# Designing an antibody Fv against a PadR family regulator

The target is a PadR family transcriptional regulator from Oscillospiraceae, or possibly one domain of it.

Target sequence: MANGEPTKKVSVELLCLSLLQEKDMYGYEMSQEIFRRSGGLLSMAEAAIYMSMYRLVKRGVVTDRRELSGDVKSRVRVYYHLTESGMEYFQEILADYKRSAQGMQNFFAYHTEDDHERN

The site includes a helical surface bearing Ala47, Tyr50, Met51, Tyr54, Arg55, Val57, Lys58 and Arg59, together with strand residues Asp64, Arg66, Val76 and Val78. It thus mixes nonpolar patches with positive charge.

Starting Fv: VH: EVQLVESGGGLVQPGGSLRLSCAASGFTISDNWIHWVRQAPGKGLEWVAKINARNGVTYYADSVKGRFTISADTSKNTAYLQMNSLRAEDTAVYYCSRDEIDSDVFALDYWGQGTLVTVSS VL: DIQMTQSPSSLSASVGDRVTITCRASQDILFFLAWYQQKPGKAPKLLIYSADTLQSGVPSRFSGSRSGTDFTLTISSLQPEDFATYYCQQNFDQKVFTFGQGTKVEIK

Modelled complex:
């Protein structure tokens, strides 16, 4: 991914890894939790989650396992598990997000000298 | 300038052993999964094995499990396929290829030219 | 293991023809499918990944599509350099990759 497109990718990874530190989850489950916990403000297509998880499995940040969901006609669910090295990666991207978020807050809170004292 | 060069192929007796090398240039193997794919004469492609050269994780096709070992030496930027207990059906051109760990090209994007292994009495 | 079944096994076509090759997966693989071209005596070359995404440097006459577990490679106007064998490959199961058996495209 080039510099121009990291924001959307990081958001999916960040949110999914935050959920996975709590417990193993499958893609649809993560999609639903992101929507619910954001009050409906964040909606991630299941395809975007699968793409992000594929990258993270490829990097060793998560592992996957397949579980049969009850009978021979049921869909196989792919559960994801955050690895120990993946926790380190998660902390890195979380720290990057927090720094960026603080920078955005500082930028939009800036007042010109004509308007206000910033002391 | 990405290149993969296989070497070490040749004629070997059934039950014998052979070690293939995959020398990489223009990229760092520790940023990649390195794969071996083989092709028997007149036949299609068969995936054999892969290694994550960053963390050493390996996977093998059932047809070679227990007989073949894939490895990587990041200091030489080279991957290897140790083939033991060779059989006639292992006769093939062996290709190495790469799949970048941090790329969205989810495929084997660069391939070597292959090295021929012949298992024959 | 995930089985990949290609059809046809071979076909004959003329320059300028529209050529369609299909590949069926034995289970759902989402969009994790690649297409490769191989000319005699040469290594395979990546054409398409993620079912429909053209690899850099591949001519736009090549396209891929997916309908469920059925995948299609299309060459809109066959060129002389396109006579080759084509392989599909699933990489949905990152622990075991599998190829289709190949489709040979020959000059009529």
């Amino acid at each position: 991914m080039a510099n121009g497109e990291p924001t959307k990718k990081v958001s999916v990874e960040l949110l999914c890894l935050s959920l996975l530190q709590e417990k193993d989850m499958y893609g649809y489950e993560m999609s639903q939790e992101i929507f619910r916990r954001s009050g409906g403000l964040l909606s991630m297509a299941e395809a975007a989650i699968y793409m992000s998880m594929y990258r993270l499995v490829k990097r060793g940040v998560v592992t996957d396992r397949r579980e049969l969901s009850g009978d021979v006609k049921s869909r196989v669910r792919v559960y994801y598990h955050l690895t120990e090295s993946g926790m380190e990666y998660f902390q890195e991207i979380l720290a990057d997000y927090k720094r960026s978020a603080q920078g955005m807050q500082n930028f939009f809170a800036y007042h010109t000298e004509d308007d206000h004292e910033r002391n | 300038e990405v290149q993969l060069v296989e070497s070490g192929g040749g004629l070997v007796q059934p039950g014998g052993s052979l070690r293939l090398s995959c020398a990489a240039s223009g990229f760092t193997i520790s940023d990649n999964w390195i794969h071996w794919v083989r092709q028997a004469p007149g036949k299609g492609l068969e995936w054999v094995a892969k290694i994550n050269a960053r963390n050493g994780v390996t996977y093998y096709a059932d047809s070679v499990k227990g007989r073949f070992t894939i490895s990587a030496d990041t200091s030489k930027n080279t991957a290897y396929l140790q083939m033991n207990s060779l059989r006639a059906e292992d006769t093939a051109v062996y290709y190495c290829s790469r799949d970048e760990i941090d790329s969205d090209v989810f495929a084997l994007d660069y391939w070597g030219q292959g090295t021929l292994v012949t298992v024959s009495s | 293991d995930i089985q990949m079944t290609q059809s046809p096994s071979s076909l004959s076509a003329s320059v300028g023809d529209r050529v369609t090759i299909t590949c069926r997966a034995s289970q759902d693989i989402l969009f994790f499918l690649a297409w490769y071209q191989q000319k005699p005596g040469k290594a395979p070359k990546l054409l398409i990944y993620s079912a429909d995404t053209l690899q850099s440097g591949v001519p736009s006459r090549f396209s891929g599509s997916r309908s469920g577990t059925d995948f299609t490679l299309t060459i809109s106007s066959l060129q002389p350099e396109d006579f080759a064998t084509y392989y599909c490959q699933q990489n949905f199961d990152q622990k075991v990759f599998t190829f289709g058996q190949g489709t040979k495209v020959e000059i009529k």

Residues are numbered sequentially along each chain. The heavy chain initially faces the target's Arg55, Lys58 and Arg59, while the light chain covers Tyr50, Met51 and Tyr54 and reaches Arg66. Each variant is compared with its parent, the best design up to that point. All structures and binding effects described here come from computation, and none from experiment.

## 1. Light-chain positions 31 and 94

With leucine in place of light-chain Phe31 and aspartate in place of light-chain Gln94, the variant comes out far behind in the prediction. In the parent, Phe31 rests on the target's Met51, and Gln94 hydrogen-bonds to the backbone of target Tyr54 while lying against Tyr54, Val57 and Lys58. The variant has no reliably modelled position on the target. Leucine offers less surface and aspartate lacks the amide donor, so either could be responsible.

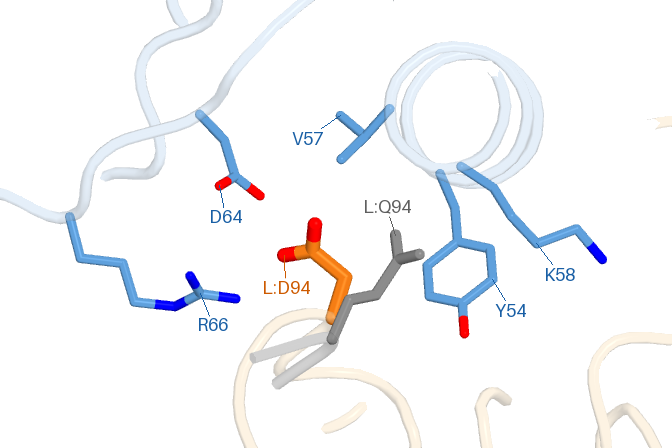
Aspartate in place of light-chain Gln94 near target Tyr54, Val57 and Lys58, with the old side chain gray, the new one orange and target residues blue. Here and below, any dashes link polar atoms that lie close in one sampled model; the discussion ignores those that don't recur across predictions.

## 2. Light-chain positions 94 and 96

Arginine in place of light-chain Gln94, with glycine in place of light-chain Val96, is predicted to be very damaging. The model cannot settle on a bound arrangement. Arginine brings positive charge to a position beside the target's Lys58. Val96 has no steady target contact, but glycine could loosen the CDR-L3 loop.

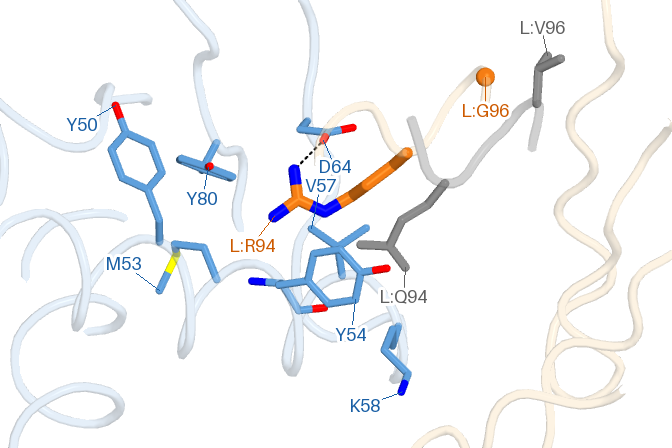
Arginine in place of light-chain Gln94 and glycine in place of Val96, with target Tyr54, Val57, Lys58 and Asp64.

## 3. Heavy-chain positions 33 and 104

Tyrosine in place of heavy-chain Trp33 and serine in place of heavy-chain Asp104 make the Fv much less likely to bind, by the model. Trp33 hydrogen-bonds to the backbone of the target's Lys58, and Asp104 forms a salt bridge with its Arg55. Tyrosine moves the hydrogen-bond donor and serine removes the charge. No dependable complex emerges, and the two effects cannot be separated.

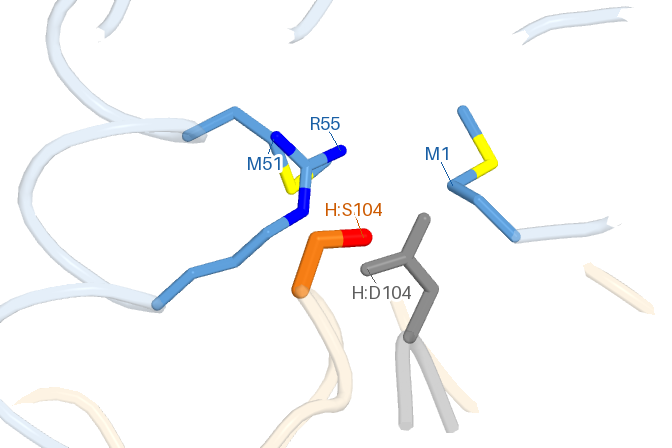
Serine in place of heavy-chain Asp104, laid onto the parent's pose near target Met51 and Arg55.

## 4. Heavy-chain position 104

Leucine in place of heavy-chain Asp104 is predicted to be very harmful. Leucine resembles aspartate in shape but cannot pair with the target's Arg55, and the placement of the Fv becomes uncertain. Because this change stands alone, it suggests that the CDR-H3 carboxylate is an important anchor.

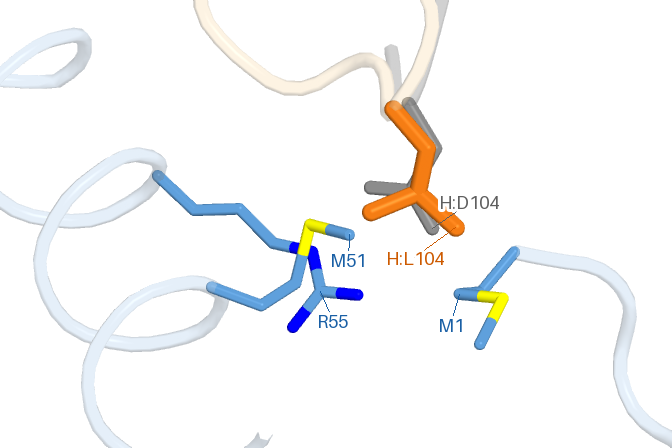
Leucine in place of heavy-chain Asp104, overlaid on the parent's pose beside target Met51 and Arg55.

## 5. Light-chain position 93

The variant with serine in place of light-chain Asp93 comes out behind in the prediction. Aspartate forms a salt bridge with the target's Arg66, whereas serine keeps no steady contact. This charge pair appears useful, though losing it costs less than replacing heavy-chain Asp104.

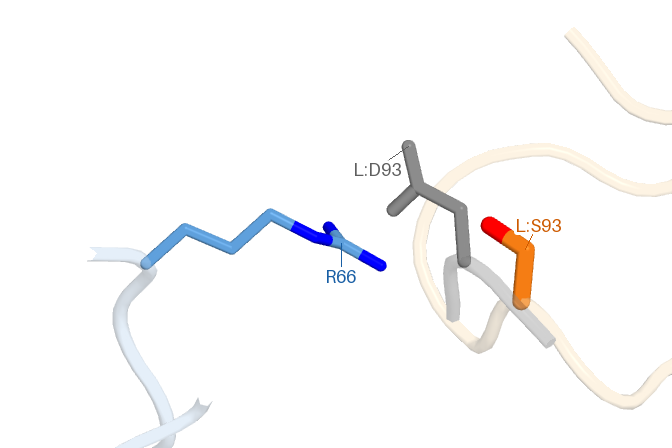
Serine in place of light-chain Asp93, with target Arg66.

## 6. Heavy-chain positions 100 and 101

Serine in place of heavy-chain Glu100, with tyrosine in place of heavy-chain Ile101, is predicted to be advantageous. Position 100 hydrogen-bonds to the target's Lys58 through its own backbone, so serine preserves that bond. Isoleucine lies against target Arg59, and the larger tyrosine covers Lys58 too. Elsewhere, light-chain Asp28 gains contact with target Val76, and light-chain Phe31 with target Tyr50. Neither change can be credited alone, and both pass into the new parent.

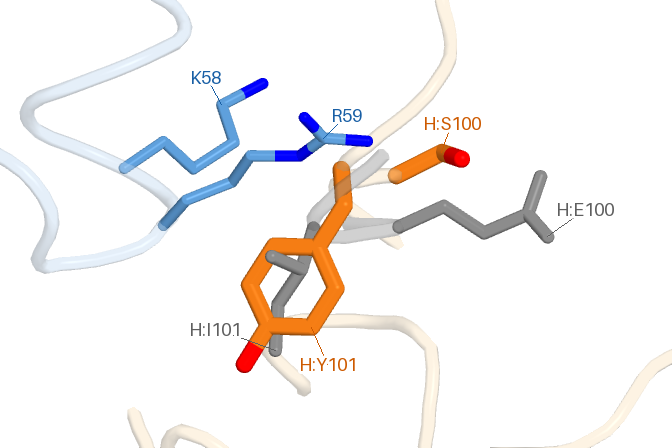
Serine in place of heavy-chain Glu100 and tyrosine in place of Ile101, beside target Lys58 and Arg59.

## 7. Heavy-chain position 106 and light-chain position 31

The prediction puts a variant with tyrosine in place of heavy-chain Phe106 and asparagine in place of light-chain Phe31 far behind. Position 106 keeps the target's Tyr54 but loses Met51. Phe31 spans target Ala47, Tyr50 and Met51, whereas asparagine only grazes Met51. Light-chain Phe32 picks up Met51, but light-chain contacts with target Val76 and Val78 are lost. Both changes add polarity against a largely nonpolar patch, a plausible cause.

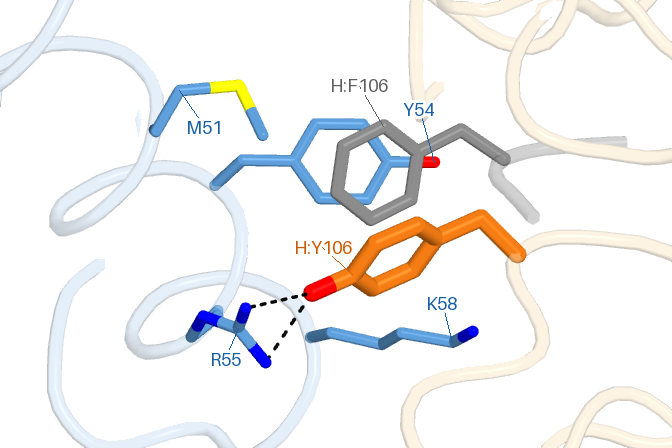
Tyrosine in place of heavy-chain Phe106, with target Met51, Tyr54, Arg55 and Lys58.

## 8. Heavy-chain positions 101 and 104

Threonine in place of heavy-chain Tyr101 and asparagine in place of heavy-chain Asp104 are together predicted to be severely damaging. The model finds no convincing way to seat the Fv. Threonine has less surface to lay over the target's Lys58 and Arg59. Asparagine keeps aspartate's size but lacks its charge, consistent with a need for the salt bridge to target Arg55.

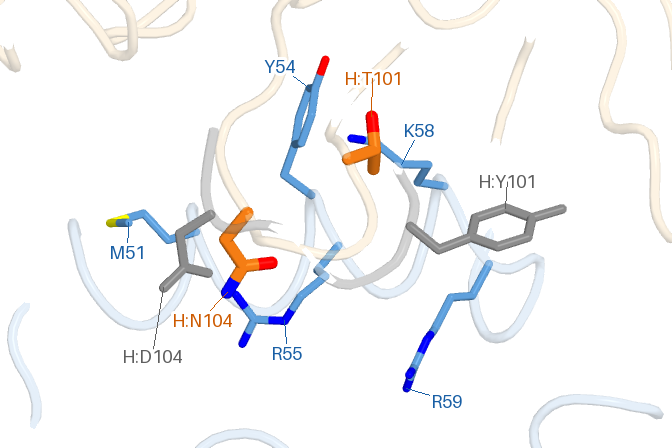
Threonine in place of heavy-chain Tyr101 and asparagine in place of Asp104, laid onto the parent's pose near target Arg55, Lys58 and Arg59.

## 9. Heavy-chain position 104 and light-chain position 32

With glutamate in place of heavy-chain Asp104 and aspartate in place of light-chain Phe32, the Fv is far less likely to bind, by the model. Its position on the target is unresolved. Glutamate retains the charge that pairs with target Arg55, but is longer. Aspartate puts a carboxylate where a ring meets target Tyr50 and Tyr54. That alone might explain the result, so glutamate's suitability remains open.

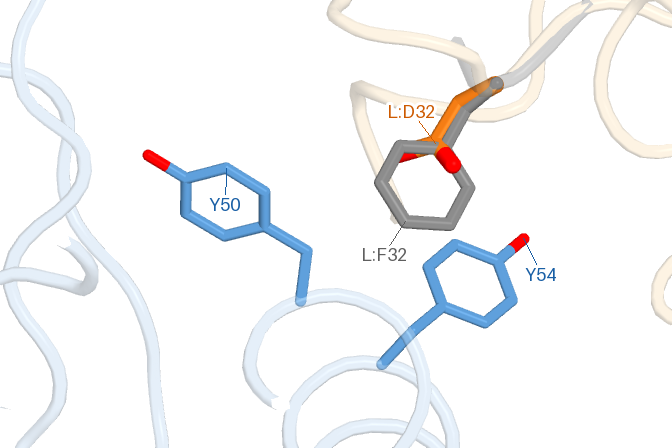
Aspartate in place of light-chain Phe32, overlaid on the parent's pose beside target Tyr50 and Tyr54.

## 10. Heavy-chain position 100 and light-chain position 28

Asparagine in place of heavy-chain Ser100, with threonine in place of light-chain Asp28, is predicted to be harmful. The backbone hydrogen bond to the target's Lys58 survives, but threonine only brushes the target's Val76, which aspartate rests against. That weaker contact may contribute, although an effect of asparagine on the loop is not excluded.

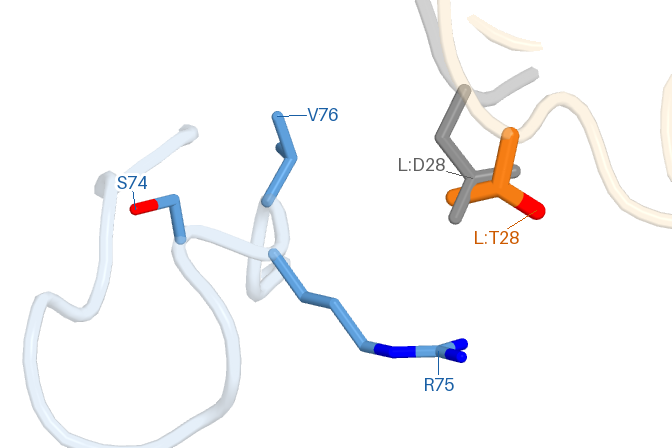
Threonine in place of light-chain Asp28, with target Ser74, Arg75 and Val76.

## 11. Heavy-chain positions 101 and 106

Phenylalanine in place of heavy-chain Tyr101 and histidine in place of heavy-chain Phe106 leave the variant far behind in the prediction. No trustworthy complex is obtained. The first change removes only a hydroxyl from the ring over the target's Lys58 and Arg59. The second puts a smaller, more polar ring against target Met51 and Tyr54, and is the likelier cause, though it is not isolated.

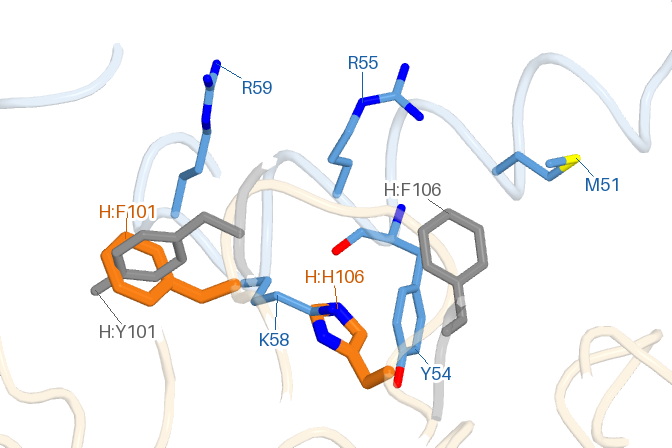
Phenylalanine in place of heavy-chain Tyr101 and histidine in place of Phe106, laid onto the parent's pose near target Met51, Tyr54, Lys58 and Arg59.

## 12. Light-chain position 52

Serine in place of light-chain Asp52 is predicted to be helpful. Neither residue at this CDR-L2 position makes steady contact with the target, so the contacts do not explain the gain. Serine is carried forward in the new parent.

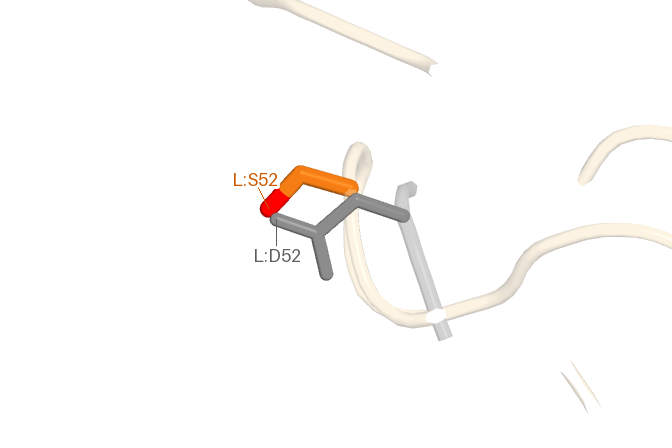
Serine in place of light-chain Asp52, with no target residue close enough to be drawn.

## 13. Light-chain positions 30 and 94

Arginine in place of light-chain Leu30, with threonine in place of light-chain Gln94, is predicted to be tolerated, roughly level with the parent. Arginine keeps leucine's contact with the target's Tyr50 but loses Val76. Threonine stays against target Tyr54 and Val57, trading the hydrogen bond to the Tyr54 backbone for one to Asp64. Heavy-chain Asp104 gains a salt bridge with target Lys9, and light-chain Ile2 and Asn91 settle against target Arg66 and Tyr54, respectively. Gains and losses may cancel, and the parent stays.

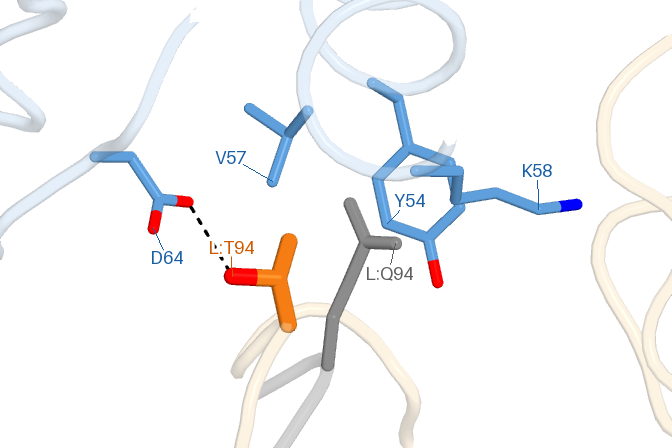
Threonine in place of light-chain Gln94, among target Tyr54, Val57, Lys58 and Asp64.

## 14. Light-chain position 31

By the model, isoleucine in place of light-chain Phe31 makes binding much less likely. The ring covers the target's Ala47, Tyr50 and Met51, while isoleucine scarcely reaches Met51. Hydrophobicity alone seems insufficient. A need for a broad, flat side chain also fits the earlier leucine and asparagine variants.

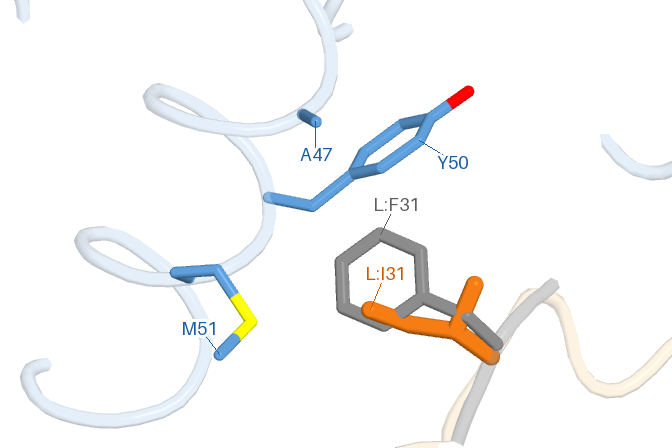
Isoleucine in place of light-chain Phe31, with target Ala47, Tyr50 and Met51.

## 15. Light-chain positions 30 and 94

Isoleucine in place of light-chain Leu30 and tryptophan in place of light-chain Gln94 are predicted to be highly damaging as a pair. Isoleucine keeps the target's Tyr50 but loses Val76. Tryptophan lies against target Tyr54 and Val57 without the hydrogen bond that glutamine or threonine supplies. Bulk at position 94 may be a poor substitute for that bond.

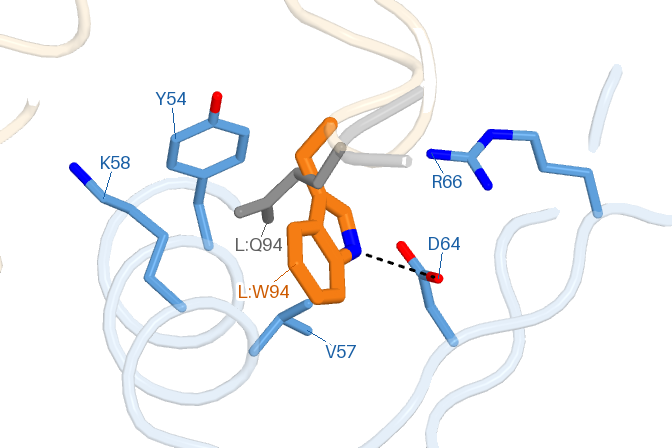
Tryptophan in place of light-chain Gln94, near target Tyr54, Val57, Asp64 and Arg66.

## 16. Light-chain positions 30 and 32

With arginine in place of light-chain Leu30 and leucine in place of light-chain Phe32, the variant falls far behind in the prediction. Position 30 again loses the target's Val76, and position 32 keeps Tyr54 but loses Tyr50. Light-chain Phe31 also lets go of target Ala47 and Tyr50, and light-chain Phe92 of target Val78. Since Arg30 was tolerated in another pairing, suspicion falls on losing the Phe32 ring, which may support its neighbours.

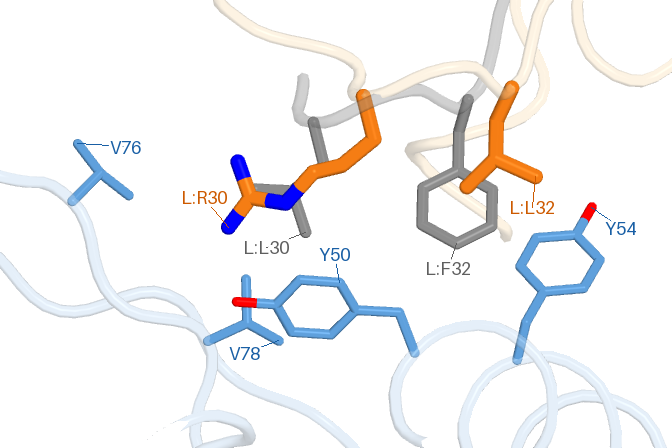
Arginine in place of light-chain Leu30 and leucine in place of Phe32, with target Tyr50, Tyr54, Val76 and Val78.

## 17. Heavy-chain position 101 and light-chain position 94

Isoleucine in place of heavy-chain Tyr101, with threonine in place of light-chain Gln94, comes out ahead in the prediction. Position 101 returns to its starting residue, touching the target's Arg59 but no longer Lys58. Heavy-chain Phe106 now rests against that lysine, and heavy-chain Asn52 hydrogen-bonds to its backbone. Threonine again keeps target Tyr54 and Val57 and exchanges the Tyr54 backbone bond for one to Asp64, while heavy-chain Asp104 again reaches target Lys9. Both changes are kept, though their separate contributions are unknown.

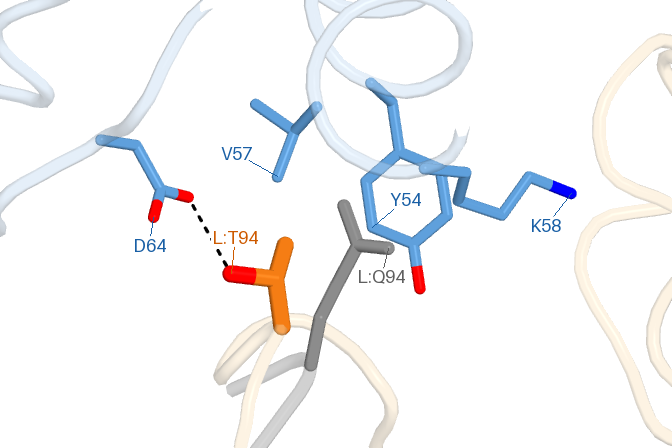
Threonine in place of light-chain Gln94, with target Tyr54, Val57, Lys58 and Asp64.

## The resulting design

Variant 17 is the best overall, with a confidently modelled interface, and comes out far ahead of the start in the prediction. It differs from the start by heavy-chain Ser100 and light-chain Ser52 and Thr94.

Final Fv: VH: EVQLVESGGGLVQPGGSLRLSCAASGFTISDNWIHWVRQAPGKGLEWVAKINARNGVTYYADSVKGRFTISADTSKNTAYLQMNSLRAEDTAVYYCSRDSIDSDVFALDYWGQGTLVTVSS VL: DIQMTQSPSSLSASVGDRVTITCRASQDILFFLAWYQQKPGKAPKLLIYSASTLQSGVPSRFSGSRSGTDFTLTISSLQPEDFATYYCQQNFDTKVFTFGQGTKVEIK

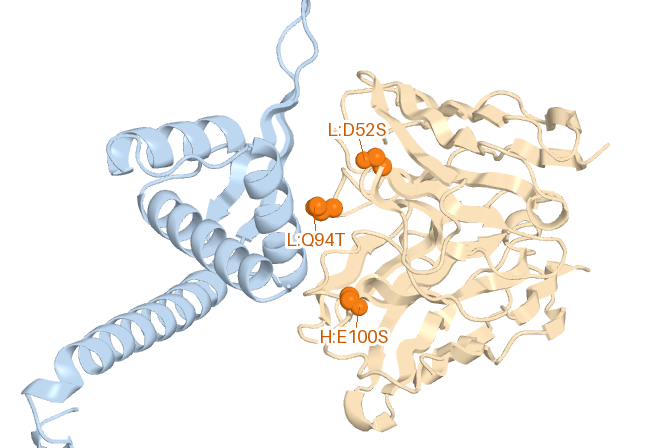
The final complex, with the target pale blue, the Fv pale orange and side chains that differ from the start as orange spheres.

## What this target wants from a binder

The predictions favor carboxylates facing the target's basic residues. Heavy-chain Asp104 pairs with Arg55 and Lys9, despite lying near Glu5, and light-chain Asp93 pairs with Arg66. Heavy-chain Asp99 and Asp102 meet Lys58 and Arg59, although neither was varied.

They also favor phenylalanines over the target's Ala47, Tyr50, Met51 and Tyr54, most clearly at light-chain 31 and probably at light-chain 32 and heavy-chain 106. Light-chain Asp28, Leu30 and Phe92 extend the contact to target Val76. At light-chain 94, a modest, neutral hydrogen-bonding side chain appears to suit. Heavy-chain 100 bonds through its backbone and accepts serine, heavy-chain 101 accepts isoleucine or tyrosine, and light-chain 52 favors serine over aspartate for reasons the contacts do not reveal.

The changes to avoid, by these predictions, are removing the charge at heavy-chain 104 or light-chain 93, making the three phenylalanines smaller or more polar, and, less certainly, placing a charged or bulky residue at light-chain 94.